Substitutions in a minibinder against a bacterial methyltransferase

The target was a bacterial methyltransferase.

Target sequence: MVDISKIGSVEVLKRSFESLKEAKVEVAKILNKKVTAASWKALYENYIVAKPEITDINMIDSIEKLKNSFTNLKEAKEKISKILNRKVAASSWQVLYDKYVIEDLYFKDKVSKYIFYLVEIEGKPQLDFLGITYEYYSNKKVAEKWHKEMIKLIHPDRCKHPKATEAMQVLEKLYKGMI

Starting binder sequence: SADREIIPLIEEYFALVIRYRAGHSPADVRAMVDLIARLRRVRPEHPKHARPQSLAIAALEYYVEKAQ

Predicted structure:
Amino acid sequence: MVDISKIGSVEVLKRSFESLKEAKVEVAKILNKKVTAASWKALYENYIVAKPEITDINMIDSIEKLKNSFTNLKEAKEKISKILNRKVAASSWQVLYDKYVIEDLYFKDKVSKYIFYLVEIEGKPQLDFLGITYEYYSNKKVAEKWHKEMIKLIHPDRCKHPKATEAMQVLEKLYKGMI
Amino acid sequence: SADREIIPLIEEYFALVIRYRAGHSPADVRAMVDLIARLRRVRPEHPKHARPQSLAIAALEYYVEKAQ
């Protein structure tokens, strides 16, 4: 009797059964569900690899992984809301994925992200992280719109980040160079 | 997976940039060179990892070049 929990690779899976057809039948019995797989790799990845409980949003590396990790969209929204400690509003798997899974998780929020880019990075990489292109230097209206939007996010009167004042100084220096 | 292997490298990048800006030590420049090499060996596919990786490499390369 094959213990599929001990199958750690495609090669071990192949050695555990006489054929792919036999493997699919036995795996379907063990899992008590229909198995559809056209290859040993598909059988392994979709049915054999243990799916740990999602406790960290970074464990979800594709929309397919998202759909496969939860029973339905309602459950996914509830569990991701707990993981992120924030309300989740999404009307589809794609919206849930785009807004809450692929968002930049290396920063607490957008304000902290932009303050880091302004204060802790310099030179060309700083411009790249901020999304500043040639157009910002050739189109005054683009630069002015960006400047107003950034002030709304990082101005010390509007946020409590300890480096907000330093970030504002850098923002003004960059903006001065655009106009 | 490659996507999960990148996480500790990006965390290392954040710490290293902050430390380098505070002290500008040659040891930190050498650490940046090593981190660039380690970052380049990982091929994450998910945008939440691939974009920060790309930006981290660019930022580290800028500091290494300026220090030379």

All structures and binding outcomes described here were computed by a predictive model rather than measured.

Provided L55V was present, the binder's hold on the target was predicted to loosen. The substitution shortened a hydrophobic side chain in binder helix 3. Neither version could be placed reliably on the target, so contacts offered no explanation, and the starting binder remained the parent sequence.

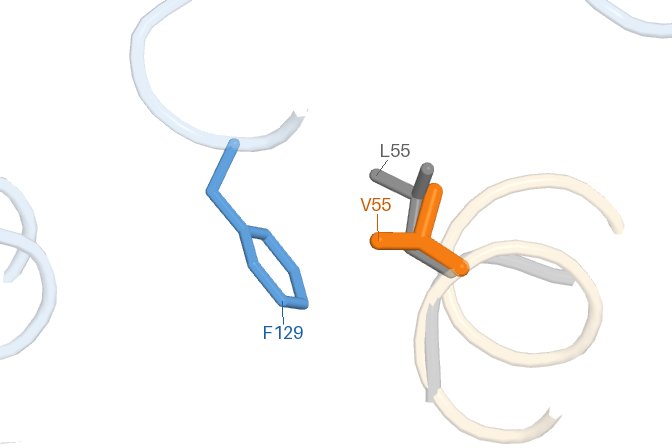
L55V near target F129, with the earlier binder overlaid on the mutant's pose, the old side chain gray, the new one orange and the target residue blue. In every panel, a dashed line is a polar contact in that particular model; the text goes by what most predictions agree on, which may be fewer bonds.

After R21E+Y62H, the binder was expected to bind more loosely. The pair reversed a charge in helix 1 and put a smaller, more polar ring in helix 3. The binding position stayed uncertain, and neither substitution was kept.

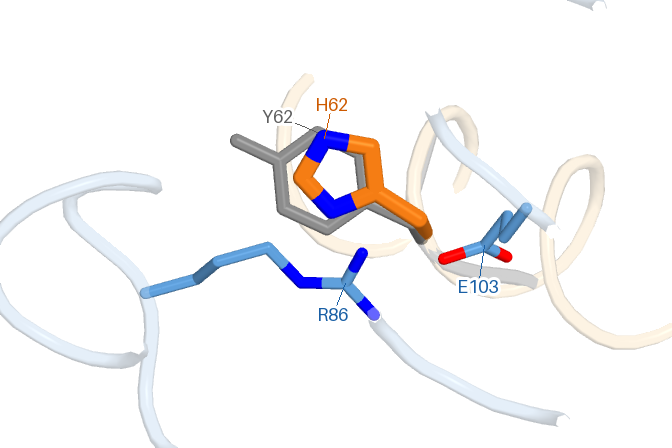
Y62H with target R86 and E103, the earlier binder overlaid on the mutant's pose.

Relative to the parent sequence, R21T made the predicted interaction weaker. A short, neutral side chain replaced the long, positive arginine in helix 1, again without a dependable pose to interpret, and the mutant was dropped.

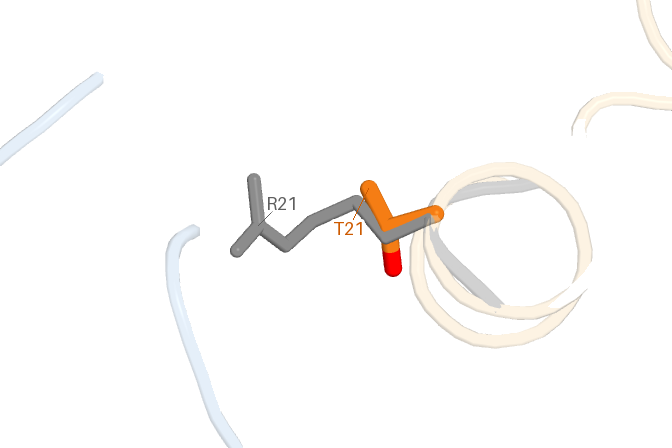
R21T, with the earlier binder overlaid on the mutant's pose and no target residue near enough to draw.

With F14N+L55W present, the binder's modelled hold loosened. Helix 1 exchanged an aromatic ring for a small amide, while helix 3 gained a bulky indole. No settled interface emerged to show which mattered, and both were discarded.

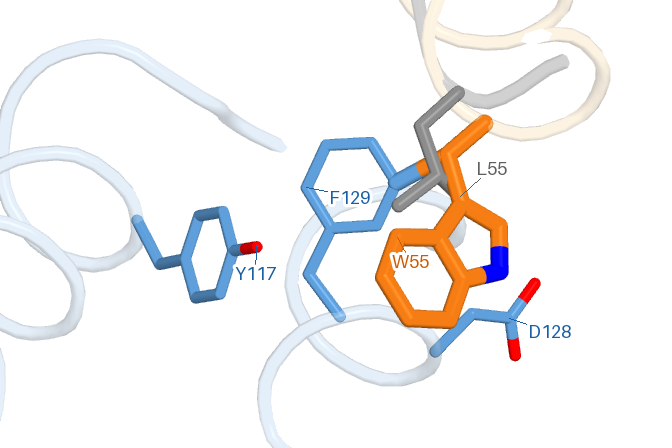
L55W with target Y117, D128 and F129.

After V17I+P52M, the binder was predicted to bind far more tightly. It now adopted a well-defined pose, with I17 in helix 1 against target E120 and M52 in helix 3 against target Y106. Removing proline may have steadied the helix while supplying a flexible, nonpolar partner for the tyrosine ring, and isoleucine offered slightly more surface than valine. The two effects were not separated, and the double mutant became the parent sequence.

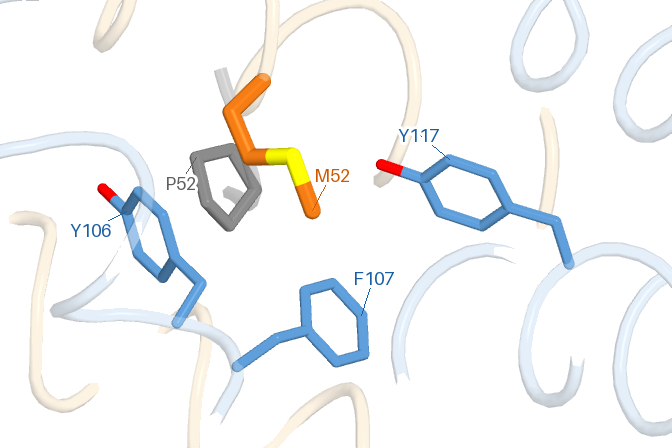
P52M with target Y106, F107 and Y117.

Compared with that parent sequence, Y62L made the computed interaction much weaker. In helix 3, the tyrosine had lain across target E122, G123 and P125, where a loop meets a helix. Leucine reached only P125, and the salt bridge from binder R21 to target E122 also disappeared. A new contact between binder I7 and target L105 did not compensate. The broad ring apparently covered this surface better, and Y62 was retained.

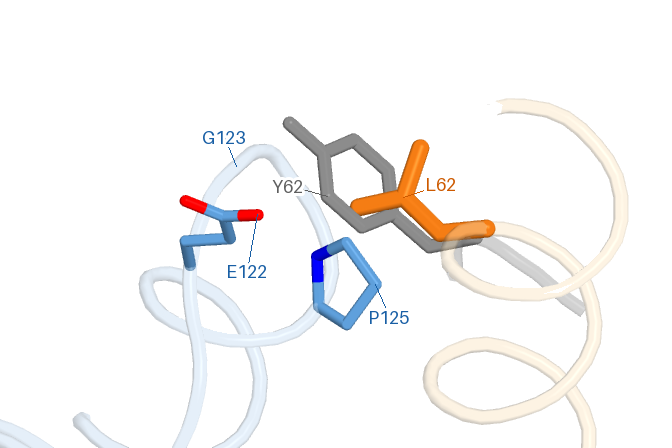
Y62L with target E122, G123 and P125.

Provided M52H+Y62M was present, the binder's hold was expected to loosen. Binder H52 still met target Y106, while M62 touched target E122 and P125 but missed G123, and binder I7 again picked up target L105. The result fitted a preference for tyrosine at position 62, although the more polar histidine could also have contributed. Neither substitution was carried forward.

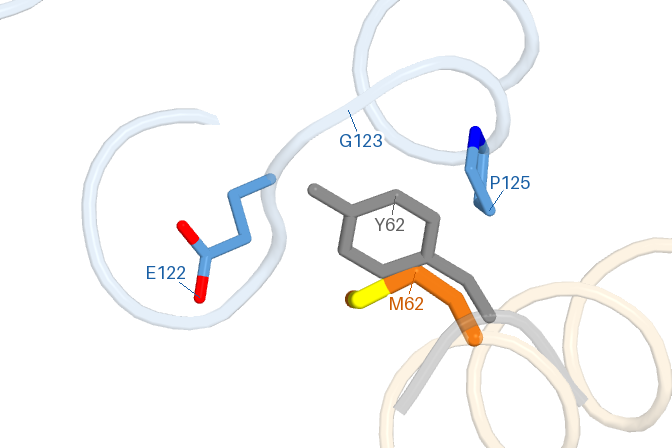
Y62M with target E122, G123 and P125.

After F14V+A58G, the binder was modelled as binding more tightly. In helix 1, F14 had contacted target Y106, F107 and F116, and valine kept the two phenylalanines. Position 58 in helix 3 only grazed target P125 before and after. Elsewhere, binder Y13 came to rest on target F116, and binder A59 on target I121. Smaller side chains may have let both helices settle against this hydrophobic patch, though neither substitution was tested alone. Both entered the parent sequence.

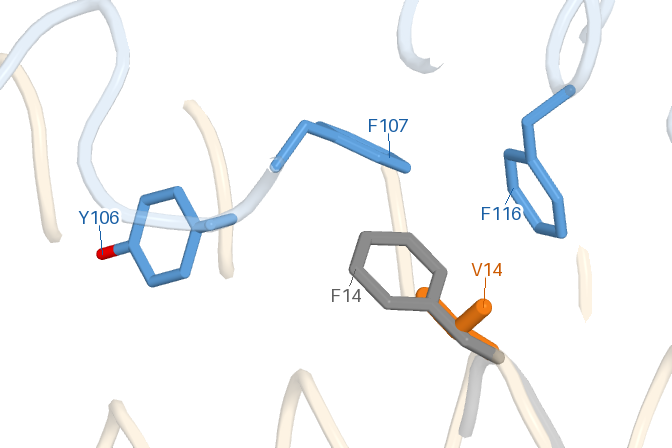
F14V with target Y106, F107 and F116.

Relative to the updated parent sequence, H49V weakened the predicted interaction. The histidine in helix 3 had formed a hydrogen bond with target Y106, whereas valine simply lay against target I102. Nonpolar contact apparently could not replace that bond, and H49 stayed.

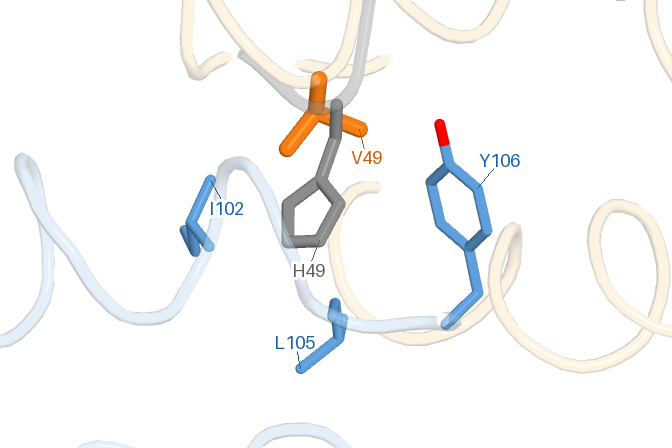
H49V with target I102, L105 and Y106.

With I10T+K48R in place, the binder's computed hold loosened. In helix 1, T10 still touched target Y106 but offered the ring less nonpolar surface. In helix 3, R48 stayed against target I102 but lacked the lysine's hydrogen bond to the backbone of target D98. Binder I6 gained contact with target Y106, while binder I17 lost target I121. Either substitution could have been responsible, and both were dropped.

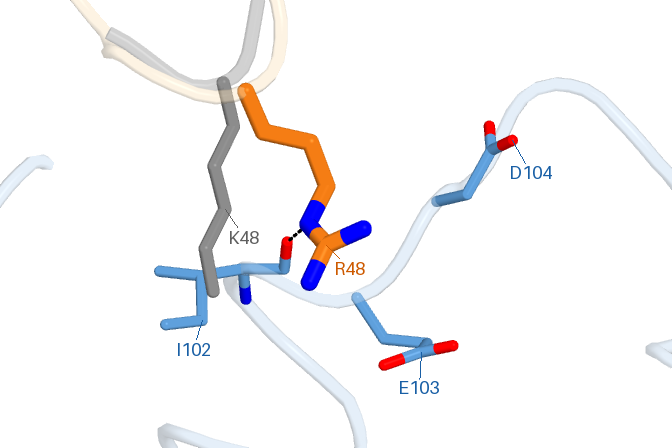
K48R with target I102, E103 and D104, the earlier binder overlaid on the mutant's pose.

After I18K, the binder was expected to bind far more loosely. Both side chains at this helix 1 position contacted target F116 and E120, and binder M52 even gained target F129, so the contacts alone did not explain the loss. Lysine formed no salt bridge with E120, and holding its charge beside a phenylalanine may have been costly. I18 was retained.

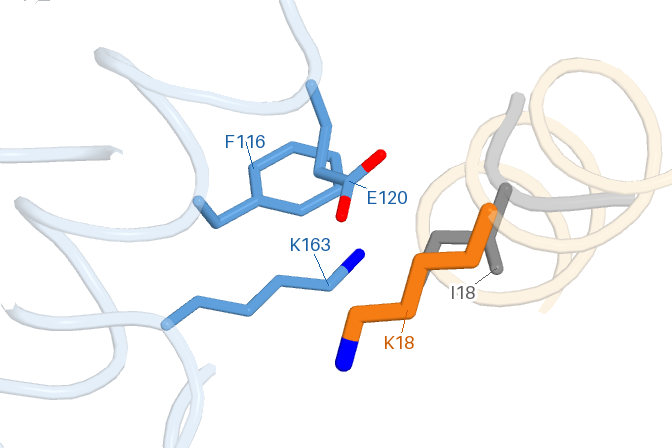
I18K with target F116, E120 and K163.

Relative to the parent sequence, R21S+R51V made the modelled interaction weaker. Binder R21 had formed salt bridges with target E120 and E122 and a hydrogen bond to the backbone of target V119, whereas serine managed only a hydrogen bond to the E120 backbone. In helix 3, R51 had brushed target D128, and valine found no lasting partner. Nearby contacts shifted, with binder A59 moving from target I121 to P125 and binder Y62 losing target G123. Lost charge pairing was a plausible cause, though not an isolated one, and the pair was discarded.

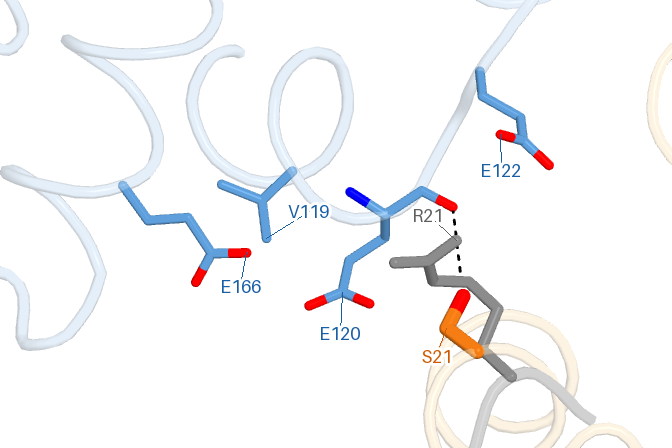
R21S with target V119, E120, E122 and E166.

Provided Y13R was present, the binder's hold was predicted to loosen sharply. The tyrosine in helix 1 had rested on target F116, and with arginine the binder could no longer be positioned reliably. A charged group was probably ill suited to this aromatic patch, and the parent sequence stood.

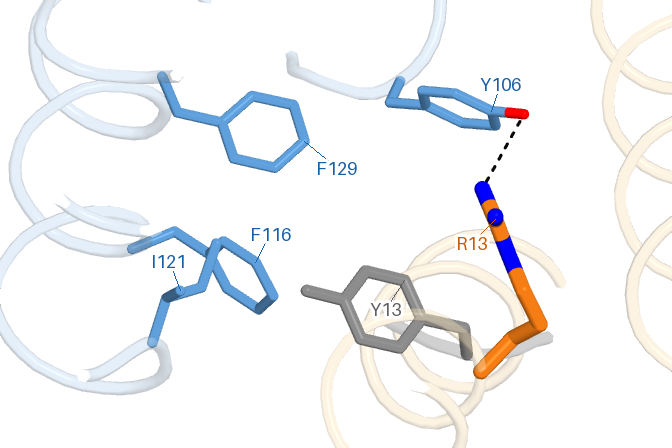
Y13R with target Y106, F116, I121 and F129.

After I18L+G58D, computed binding was much looser. Binder L18 kept the contacts with target F116 and E120, while D58 pressed on target P125 and brought its negative charge close to target D128. Binder R51 gained a hydrogen bond to the D128 backbone and binder M52 reached target F129, but binder I17 lost target I121. Repulsion between the aspartates was a reasonable explanation, although leucine's different branching could also have mattered. Neither substitution was kept.

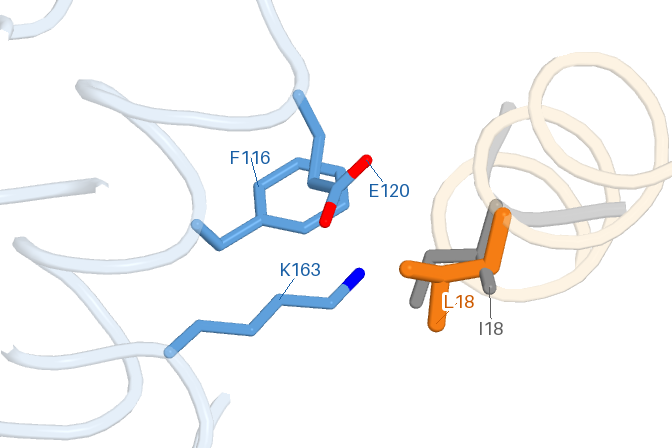
I18L with target F116, E120 and K163.

Relative to the parent sequence, Y13M made the predicted interaction stronger. Methionine preserved the contact with target F116 and added target F129. Elsewhere, binder K48 gained a salt bridge with target E103 and binder Y62 a hydrogen bond to target E122, while binder I17 lost target I121. A flexible, nonpolar chain seemed to fit these rings better than rigid tyrosine or charged arginine, and Y13M joined the parent sequence.

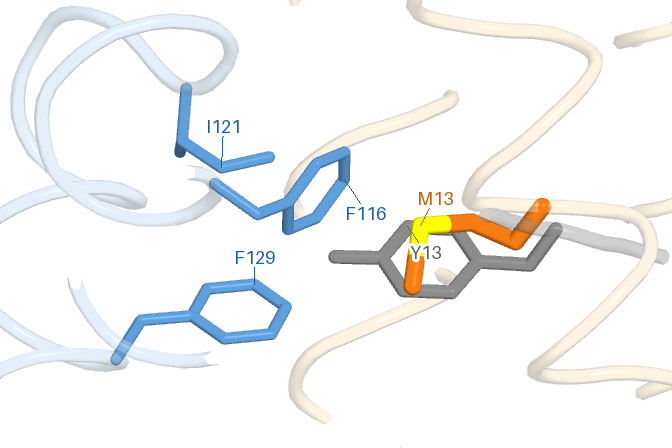
Y13M with target F116, I121 and F129.

With K48M present, the binder's hold was expected to stay about the same. Methionine kept the contact with target I102 but gave up the salt bridge to target E103 and both the packing and the backbone hydrogen bond at target D98. Those interactions may have added little net benefit, as is common where water competes for polar groups. K48 was left in place.

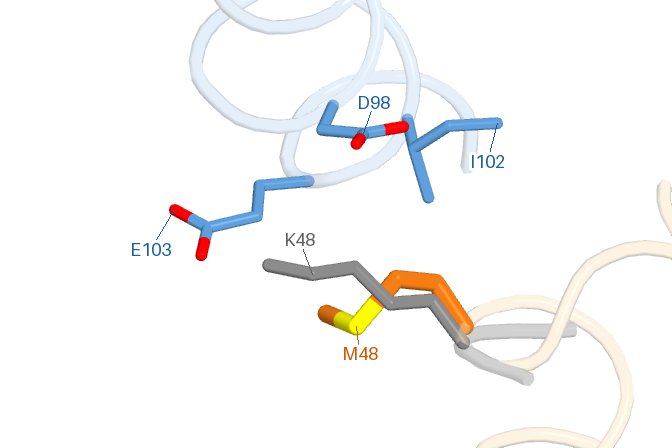
K48M with target D98, I102 and E103.

The best design overall carried Y13M+F14V+V17I+P52M+A58G. It had a confidently modelled interface and was predicted to bind far better than the starting binder.

Final binder sequence: SADREIIPLIEEMVALIIRYRAGHSPADVRAMVDLIARLRRVRPEHPKHARMQSLAIGALEYYVEKAQ

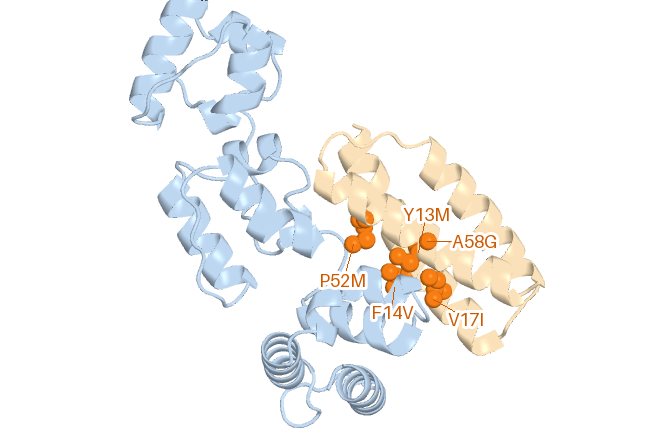
The whole final complex, with the target pale blue, the binder pale orange and side chains that differ from the start as orange spheres.

Taken together, the predictions favored moderately sized nonpolar side chains on binder helices 1 and 3, facing target Y106, F107, F116, I121 and F129. Binder I7, I10, M13, V14, I17, I18, M52, L55 and A59 supplied this surface. Around it, they favored a hydrogen-bonding histidine at binder position 49 for target Y106, a tyrosine at 62 spanning target E122 and P125, and probably an arginine at 21 for target E120 and E122. Binder Y63 and K66 also engaged that acidic stretch but were never varied, and position 48 accepted either lysine or methionine against target I102. The predictions disfavored positive charge at binder positions 13 and 18, valine at 49 and loss of the tyrosine ring at 62. On evidence from double mutants alone, they also favored keeping position 58 small and uncharged beside target D128.